Researcher: The target is a DUF86 domain-containing protein from Spirochaetota, possibly a single domain: MGDLALENLQRDLGNLNSSLTWLRRSFERCTVLTIKDEYTDDEYDQFENLTSRYARTTDLLISKLFRSLDTVELTDSGSIIDAANRAEKRGIIDSVSALRELKDLRNEITHEYEPNDLKDLFAAVLEATPRVFSIAERFLQYCERYTRTS

The starting design is a 92-residue minibinder: SEIEELIKELEELIEELAEKTGQSWVYYMKALKEVRRKARRLKRLAKKAGEEEKERLEKIERLLKIALMLVKRGIEWAEENDDGEDLEALDQ

In silico complex, binder last:
Amino acid sequence: MGDLALENLQRDLGNLNSSLTWLRRSFERCTVLTIKDEYTDDEYDQFENLTSRYARTTDLLISKLFRSLDTVELTDSGSIIDAANRAEKRGIIDSVSALRELKDLRNEITHEYEPNDLKDLFAAVLEATPRVFSIAERFLQYCERYTRTS
Amino acid sequence: SEIEELIKELEELIEELAEKTGQSWVYYMKALKEVRRKARRLKRLAKKAGEEEKERLEKIERLLKIALMLVKRGIEWAEENDDGEDLEALDQ
Repeated sequence: MGDLALENLQRDLGNLNSSLTWLRRSFERCTVLTIKDEYTDDEYDQFENLTSRYARTTDLLISKLFRSLDTVELTDSGSIIDAANRAEKRGIIDSVSALRELKDLRNEITHEYEPNDLKDLFAAVLEATPRVFSIAERFLQYCERYTRTS
Repeated sequence: SEIEELIKELEELIEELAEKTGQSWVYYMKALKEVRRKARRLKRLAKKAGEEEKERLEKIERLLKIALMLVKRGIEWAEENDDGEDLEALDQ
């Protein structure tokens, strides 16, 4: 029972690390782009990749990683709010409110198709991505207690 | 015309999305990108359009909303069911 929970957490940590690698690549490509009225298709593709990888990484953290950690620590995750409260107590996130802002932005990625609103979305995701890195790094640091042979 | 071509492309995309269910998260994110590209084309066409083209542009808007709805539904399914992590494929 405990071995299965640890194996699941370790698998999810592997997925998180992979997701972060691709997110960082997209982030670095997009930070050098100038904010402008019109992007080439290649520039739009770079921002599309950033938003997709941001959305995947935030979803992994909130929907899988926080819950996998809770299971290892013998806690029923309950709601997203309950999981966020525990993440805050663990020092993984600054506040539930800050995490909600990141999740709300993630949810907007699937709703925006108007070109002007899409540019605002790209800028918002670019600004938010360092906060996702911070949370993910703190999550990984917290989980070092579980990635060694116990 | 460019307007008729965009209508045809959207109808084909919608047909594909409706026919293919249970695809990967990457599949649906690529589809979202295509919807957004077509929205940009609509914006350009709308700037140049006269009154005679208004009905067809409104049709494109409706098709975009349908495509987005199908993509959103696919993303929600994939978030629950897709184990794949081929994020590299987004570059393609």

What does the site look like?

Modeller: It is mostly helical. The target offers a basic patch (Arg53, Arg56, Arg106) near Trp22, an acidic stretch (Asp41, Asp45, Glu48), and a segment from Thr110 to Pro115 with Tyr113 on a loop. Binder helices 2, 3 and 4 cover them. All structures and outcomes here are computed, not measured.

Researcher: The first round pairs Val35Arg with Glu79Val. Val35, in helix 2, grazes target Tyr113; Glu79, in helix 3, forms a salt bridge with target Arg106 but lies near Asp59. Would these mutations hurt binding?

Modeller: Yes, they're predicted to hurt badly. The variant cannot be placed reliably on the target, so its contacts can't tell us which mutation is responsible.

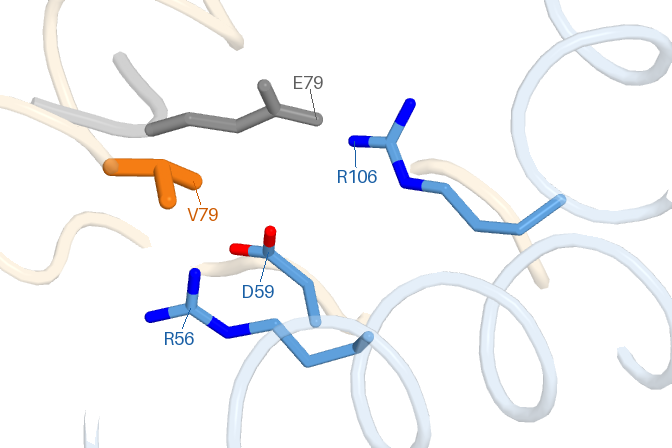
Glu79Val overlaid on the earlier pose, with the old side chain gray, the new one orange, and target Arg56, Asp59 and Arg106 blue. In every panel, a dashed line is a polar contact in that particular model; the text goes by what most predictions agree on, which may be fewer bonds.

Researcher: Trp25, in helix 2, rests against target Ser52 and Arg56. If we make Trp25Glu, do we lose affinity?

Modeller: Yes, predicted affinity falls. Glutamate pairs with target Arg56 and Arg106 but approaches Asp59. Repulsion and lost aromatic packing probably outweigh the new salt bridges.

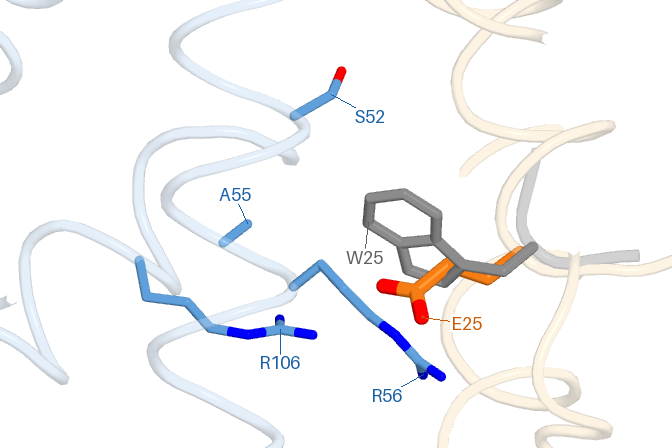
Trp25Glu with target Ser52, Arg56 and Arg106.

Researcher: Leu87, in helix 4, touches target Ser19, Trp22 and Arg56, and its backbone hydrogen-bonds to Arg53. Does Leu87Glu help or hurt?

Modeller: Neither, in the predictions, so leucine stays. Glutamate still touches target Trp22 and adds salt bridges to Arg53 and Arg56, while binder Lys33 loses its bridge to target Asp45. Gains and losses may cancel.

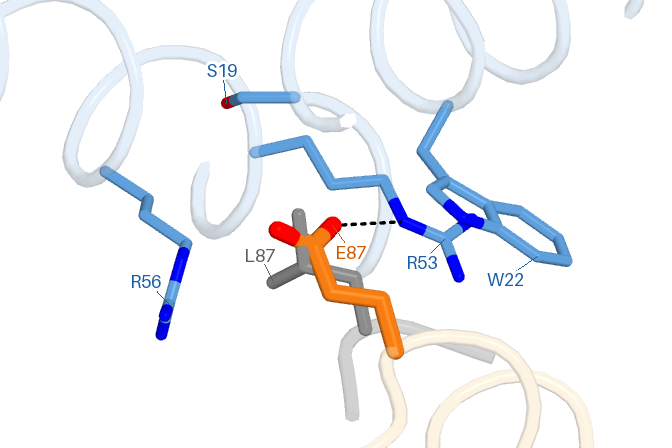
Leu87Glu with target Trp22, Arg53 and Arg56.

Researcher: Lys43, in helix 2, lies against target Pro115 and hydrogen-bonds to Asn116. Would you keep Lys43Trp or drop it?

Modeller: Either way; modelled binding hardly shifts, and the parent retains lysine. Tryptophan holds the proline contact without the hydrogen bond, suggesting that bond is dispensable.

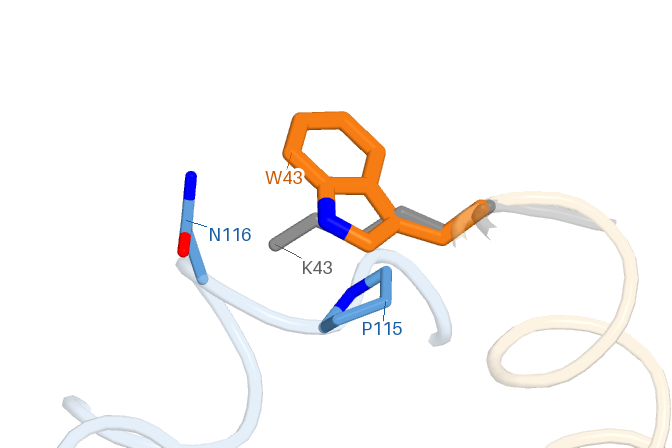
Lys43Trp with target Pro115 and Asn116.

Researcher: Back at Leu87, beside target Trp22, would Leu87Ile hurt how the binder sticks?

Modeller: No, no real effect is expected, and the parent stands. Isoleucine preserves the contacts and adds some packing against target Arg53, apparently doing much the same hydrophobic job.

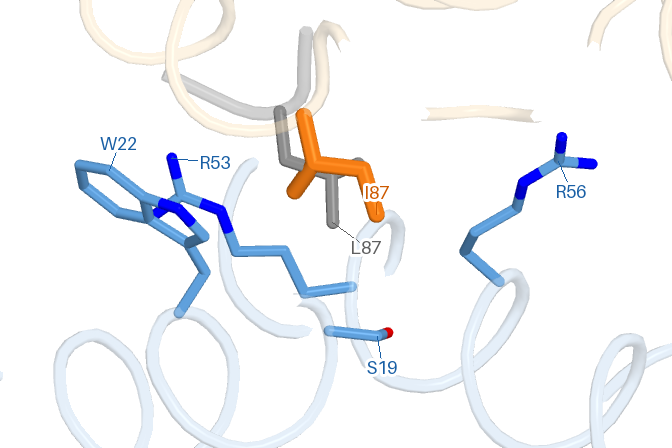
Leu87Ile with target Ser19, Trp22, Arg53 and Arg56.

Researcher: Leu68, in helix 3, leans on target Tyr113. Does Leu68Met cost us affinity?

Modeller: No, we gain predicted affinity, and this becomes the parent. Methionine reaches both target His111 and Tyr113, probably because its flexible, unbranched chain follows that surface better.

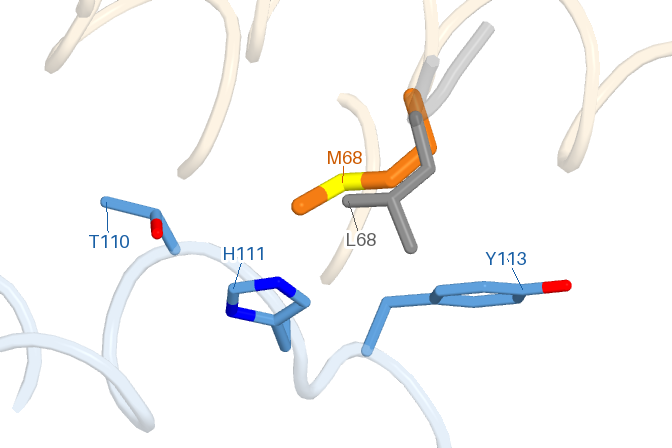
Leu68Met with target Thr110, His111 and Tyr113.

Researcher: Met29, in helix 2, touches target Ser52, and Glu79 still sits by target Arg106 and Asp59. Do Met29Phe and Glu79Met together help or hurt?

Modeller: They help, by prediction, and both carry forward. Phe29 stays on target Ser52, while Met79 packs against target Arg56, which gains a salt bridge from binder Asp82. Removing the repulsion with target Asp59 may contribute, but neither mutation is tested alone.

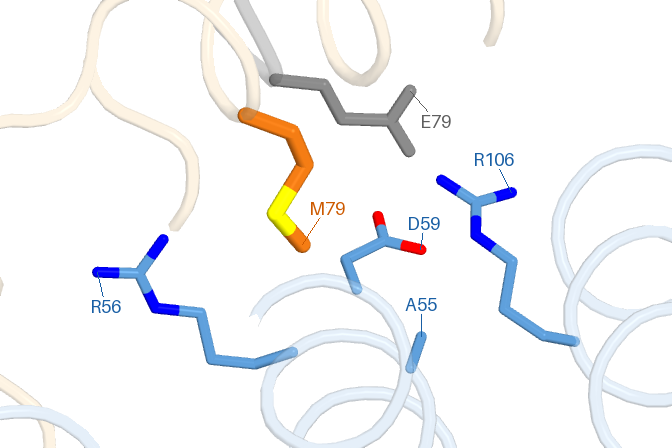
Glu79Met with target Arg56, Asp59 and Arg106.

Researcher: Glu76, in helix 3, has no lasting target contact, and Asp82, in a binder loop, makes that new bridge. Would you keep Glu76Tyr with Asp82Ser?

Modeller: Drop it; predicted binding suffers. Tyr76 hydrogen-bonds to target Thr110, but Ser82 only brushes target Arg56 and Lys64, and Met79 shifts from target Arg56 to Arg106. A looser hold on Arg56 is a plausible cause.

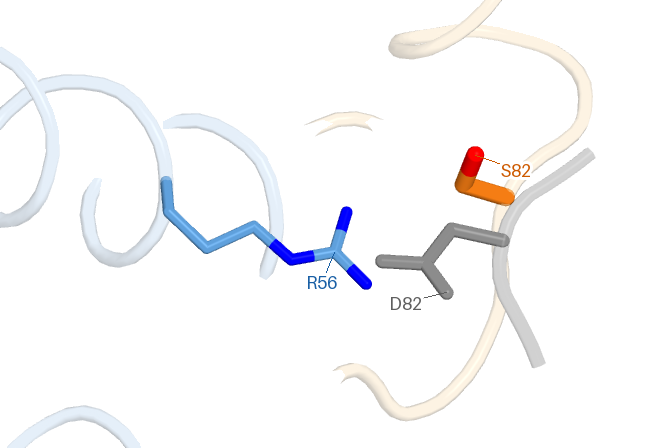
Asp82Ser with target Arg56.

Researcher: Arg40, in helix 2, pairs with target Asp41 and lies along Tyr44 and Pro115; Trp25 still covers target Ser52 and Arg56. Would Trp25Glu with Arg40Asp hurt?

Modeller: Yes, the predicted loss is large. Glu25 bridges to target Arg56 but again nears Asp59, and Asp40 scarcely reaches target Pro115. Trp25Glu is unfavorable alone, and a short acid facing the acidic stretch probably compounds the damage.

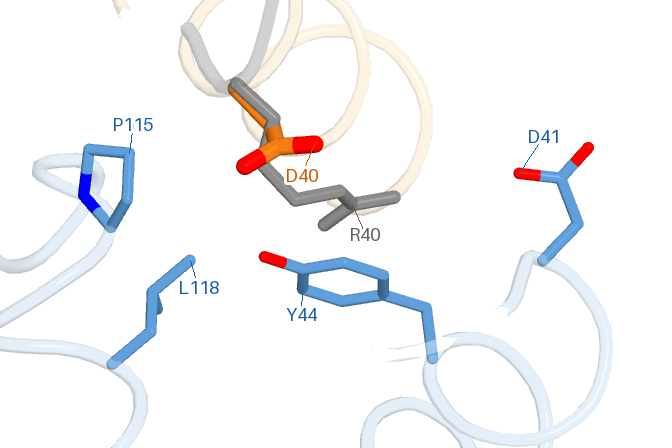
Arg40Asp with target Asp41, Tyr44 and Pro115.

Researcher: Lys43 contacts target Pro115 and Asn116, and Met68 contacts target His111 and Tyr113. If we make Lys43Ile and Met68Tyr, do we lose affinity?

Modeller: Yes, computed affinity falls. Ile43 retains only the proline contact, while Tyr68 keeps its neighbors and adds hydrogen bonds to the backbone of target Thr110 and His111. These contacts don't readily explain the loss.

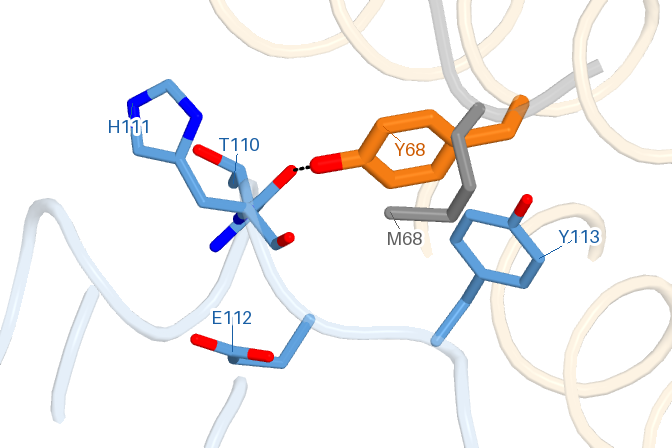
Met68Tyr with target Thr110, His111 and Tyr113.

Researcher: Arg36, in helix 2, forms a salt bridge with target Glu48, touches Tyr113 and Leu118, and hydrogen-bonds to the backbone of Ile109 and Glu112. Does Arg36His help or hurt when combined with Lys43Trp, beside target Pro115?

Modeller: The pair is predicted to help, and both join the parent. His36 hydrogen-bonds to target Glu48 and the Glu112 backbone while preserving the packing; Trp43 rests on target Pro115. Lys43Trp alone is neutral in an earlier parent, hinting that the compact histidine fits better, though the two may cooperate.

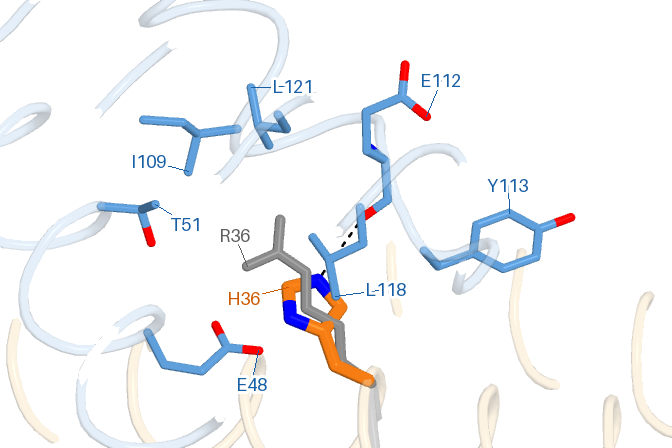
Arg36His with target Glu48, Glu112, Tyr113 and Leu118.

Researcher: Leu87 now touches target Ser19 and Trp22 and bonds to Arg53, but no longer contacts Arg56. Would you keep Leu87Glu on this parent?

Modeller: Keep it; predicted binding improves. Glutamate again bridges to target Arg53 and Arg56 while touching Trp22. This time there is no leucine packing on that second arginine to give up, and no bridge from binder Lys33 is lost, which may explain why a once neutral mutation pays off.

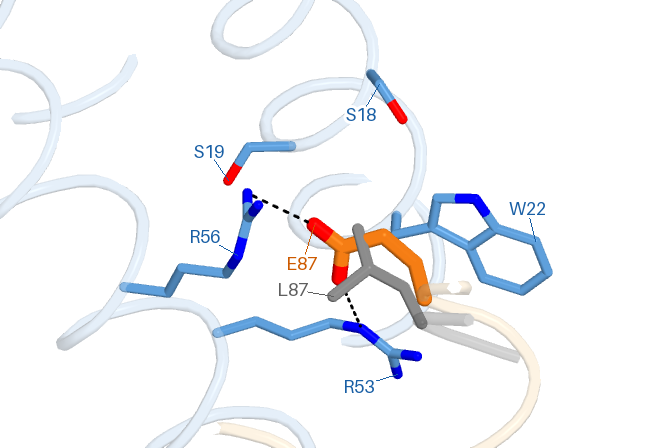
Leu87Glu with target Ser19, Trp22, Arg53 and Arg56.

Researcher: Arg40 lies along target Tyr44 and Pro115, and Met68 now spans target Thr110, His111 and Tyr113. Would Arg40Phe with Met68Lys hurt?

Modeller: Yes, it's predicted to hurt severely. Phe40 meets target Glu38 instead, and Lys68 moves to target Glu112 and the Tyr113 backbone. Binder His36 and Trp43 also lose contacts with that loop, suggesting the whole patch is disturbed.

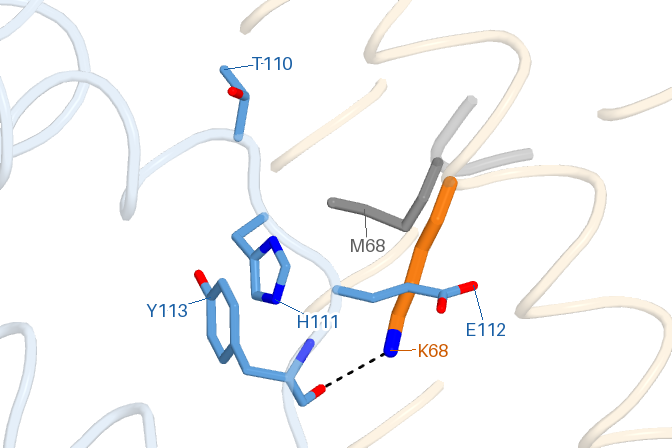
Met68Lys with target Thr110, His111, Glu112 and Tyr113.

Researcher: Lys65, in helix 3, sits against target Tyr113. Do we lose affinity with Lys65Arg?

Modeller: No, predicted affinity is kept, though the parent stays as it is. Arginine preserves the packing and adds a hydrogen bond to that tyrosine, which seems to bring little.

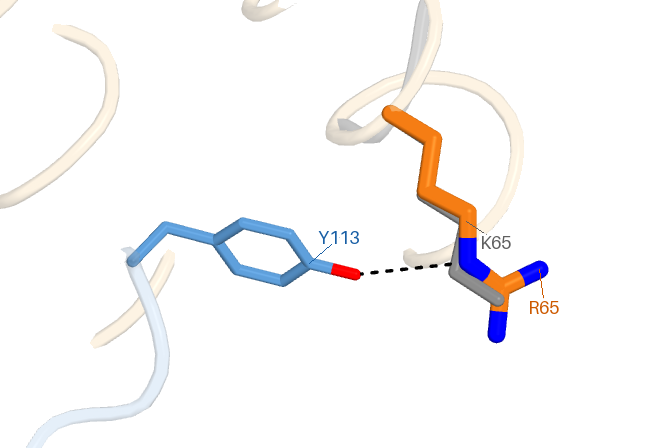
Lys65Arg with target Tyr113.

Researcher: In helix 2, Val35 only skims target Tyr113, and binder Arg44 has no consistent target partner. Do Val35Ile and Arg44Leu help or hurt?

Modeller: They hurt, according to the predictions. Neither gains a contact, while Trp43 loses target Tyr113 and Glu114, and binder Glu61 loses its hydrogen bond to that tyrosine. The effect looks indirect and can't be assigned to either mutation.

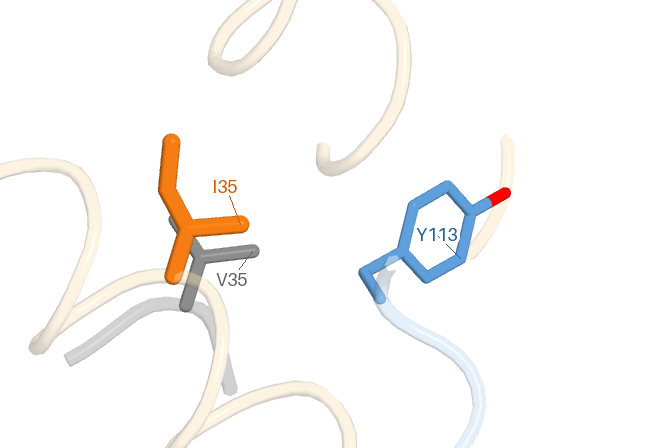
Val35Ile with target Tyr113.

Researcher: With Arg40 still against target Tyr44 and Pro115, would you keep Arg40Leu alone or drop it?

Modeller: Drop it; binding is expected to suffer. Leucine touches the same two residues, but Trp43 again loses target Tyr113 and Glu114. Arginine's reach and positive charge near the acidic stretch may help seat the helix.

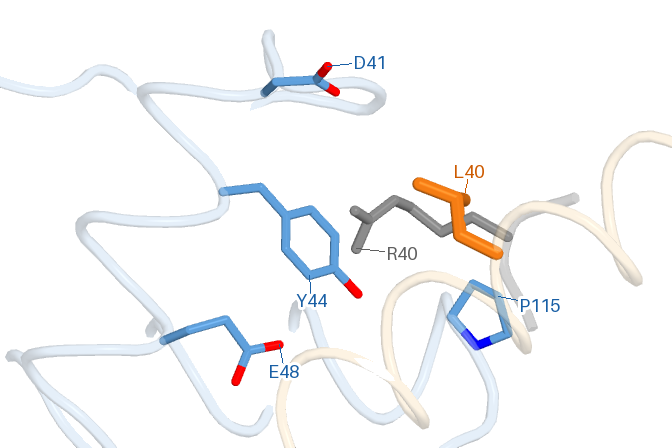
Arg40Leu with target Asp41, Tyr44, Glu48 and Pro115.

Researcher: Which design comes out best overall?

Modeller: The one carrying Met29Phe, Arg36His, Lys43Trp, Leu68Met, Glu79Met and Leu87Glu. It is predicted to bind far better than the start, with a confidently modelled interface. Its sequence is: SEIEELIKELEELIEELAEKTGQSWVYYFKALKEVHRKARRLWRLAKKAGEEEKERLEKIERLLKIAMMLVKRGIEWAMENDDGEDEEALDQ

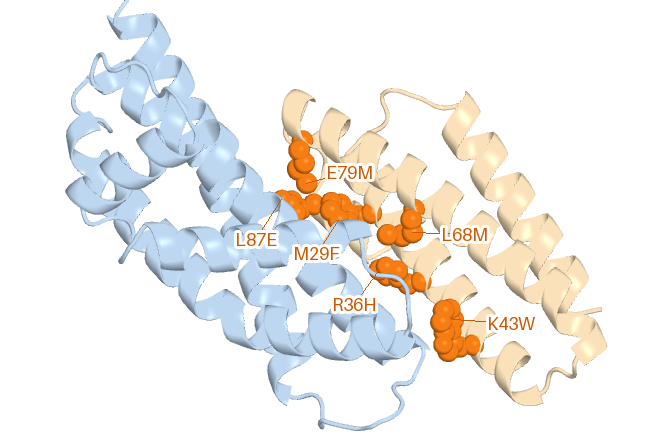
The final complex, with the target pale blue, the binder pale orange and the mutated side chains as orange spheres.

Researcher: So what does this target want from a binder?

Modeller: The predictions favor close packing around target Tyr113 and its loop. On the binder, that means flexible methionine at 68, histidine at 36 bonding to target Glu48 together with tryptophan at 43, and arginine at 40 along target Tyr44 and Pro115.

At the basic patch, they favor binder acids at 82, 87 and 91 facing the target's arginines, but uncharged bulk near target Asp59: binder Trp25, and Met79 in combination with Phe29.

They argue against an acid at binder position 25 or replacing Arg40, and, less certainly because the mutations come in pairs, against tyrosine or lysine at 68 and larger residues at 35. Extra hydrogen bonds or salt bridges don't reliably improve predicted binding, especially when existing packing is lost.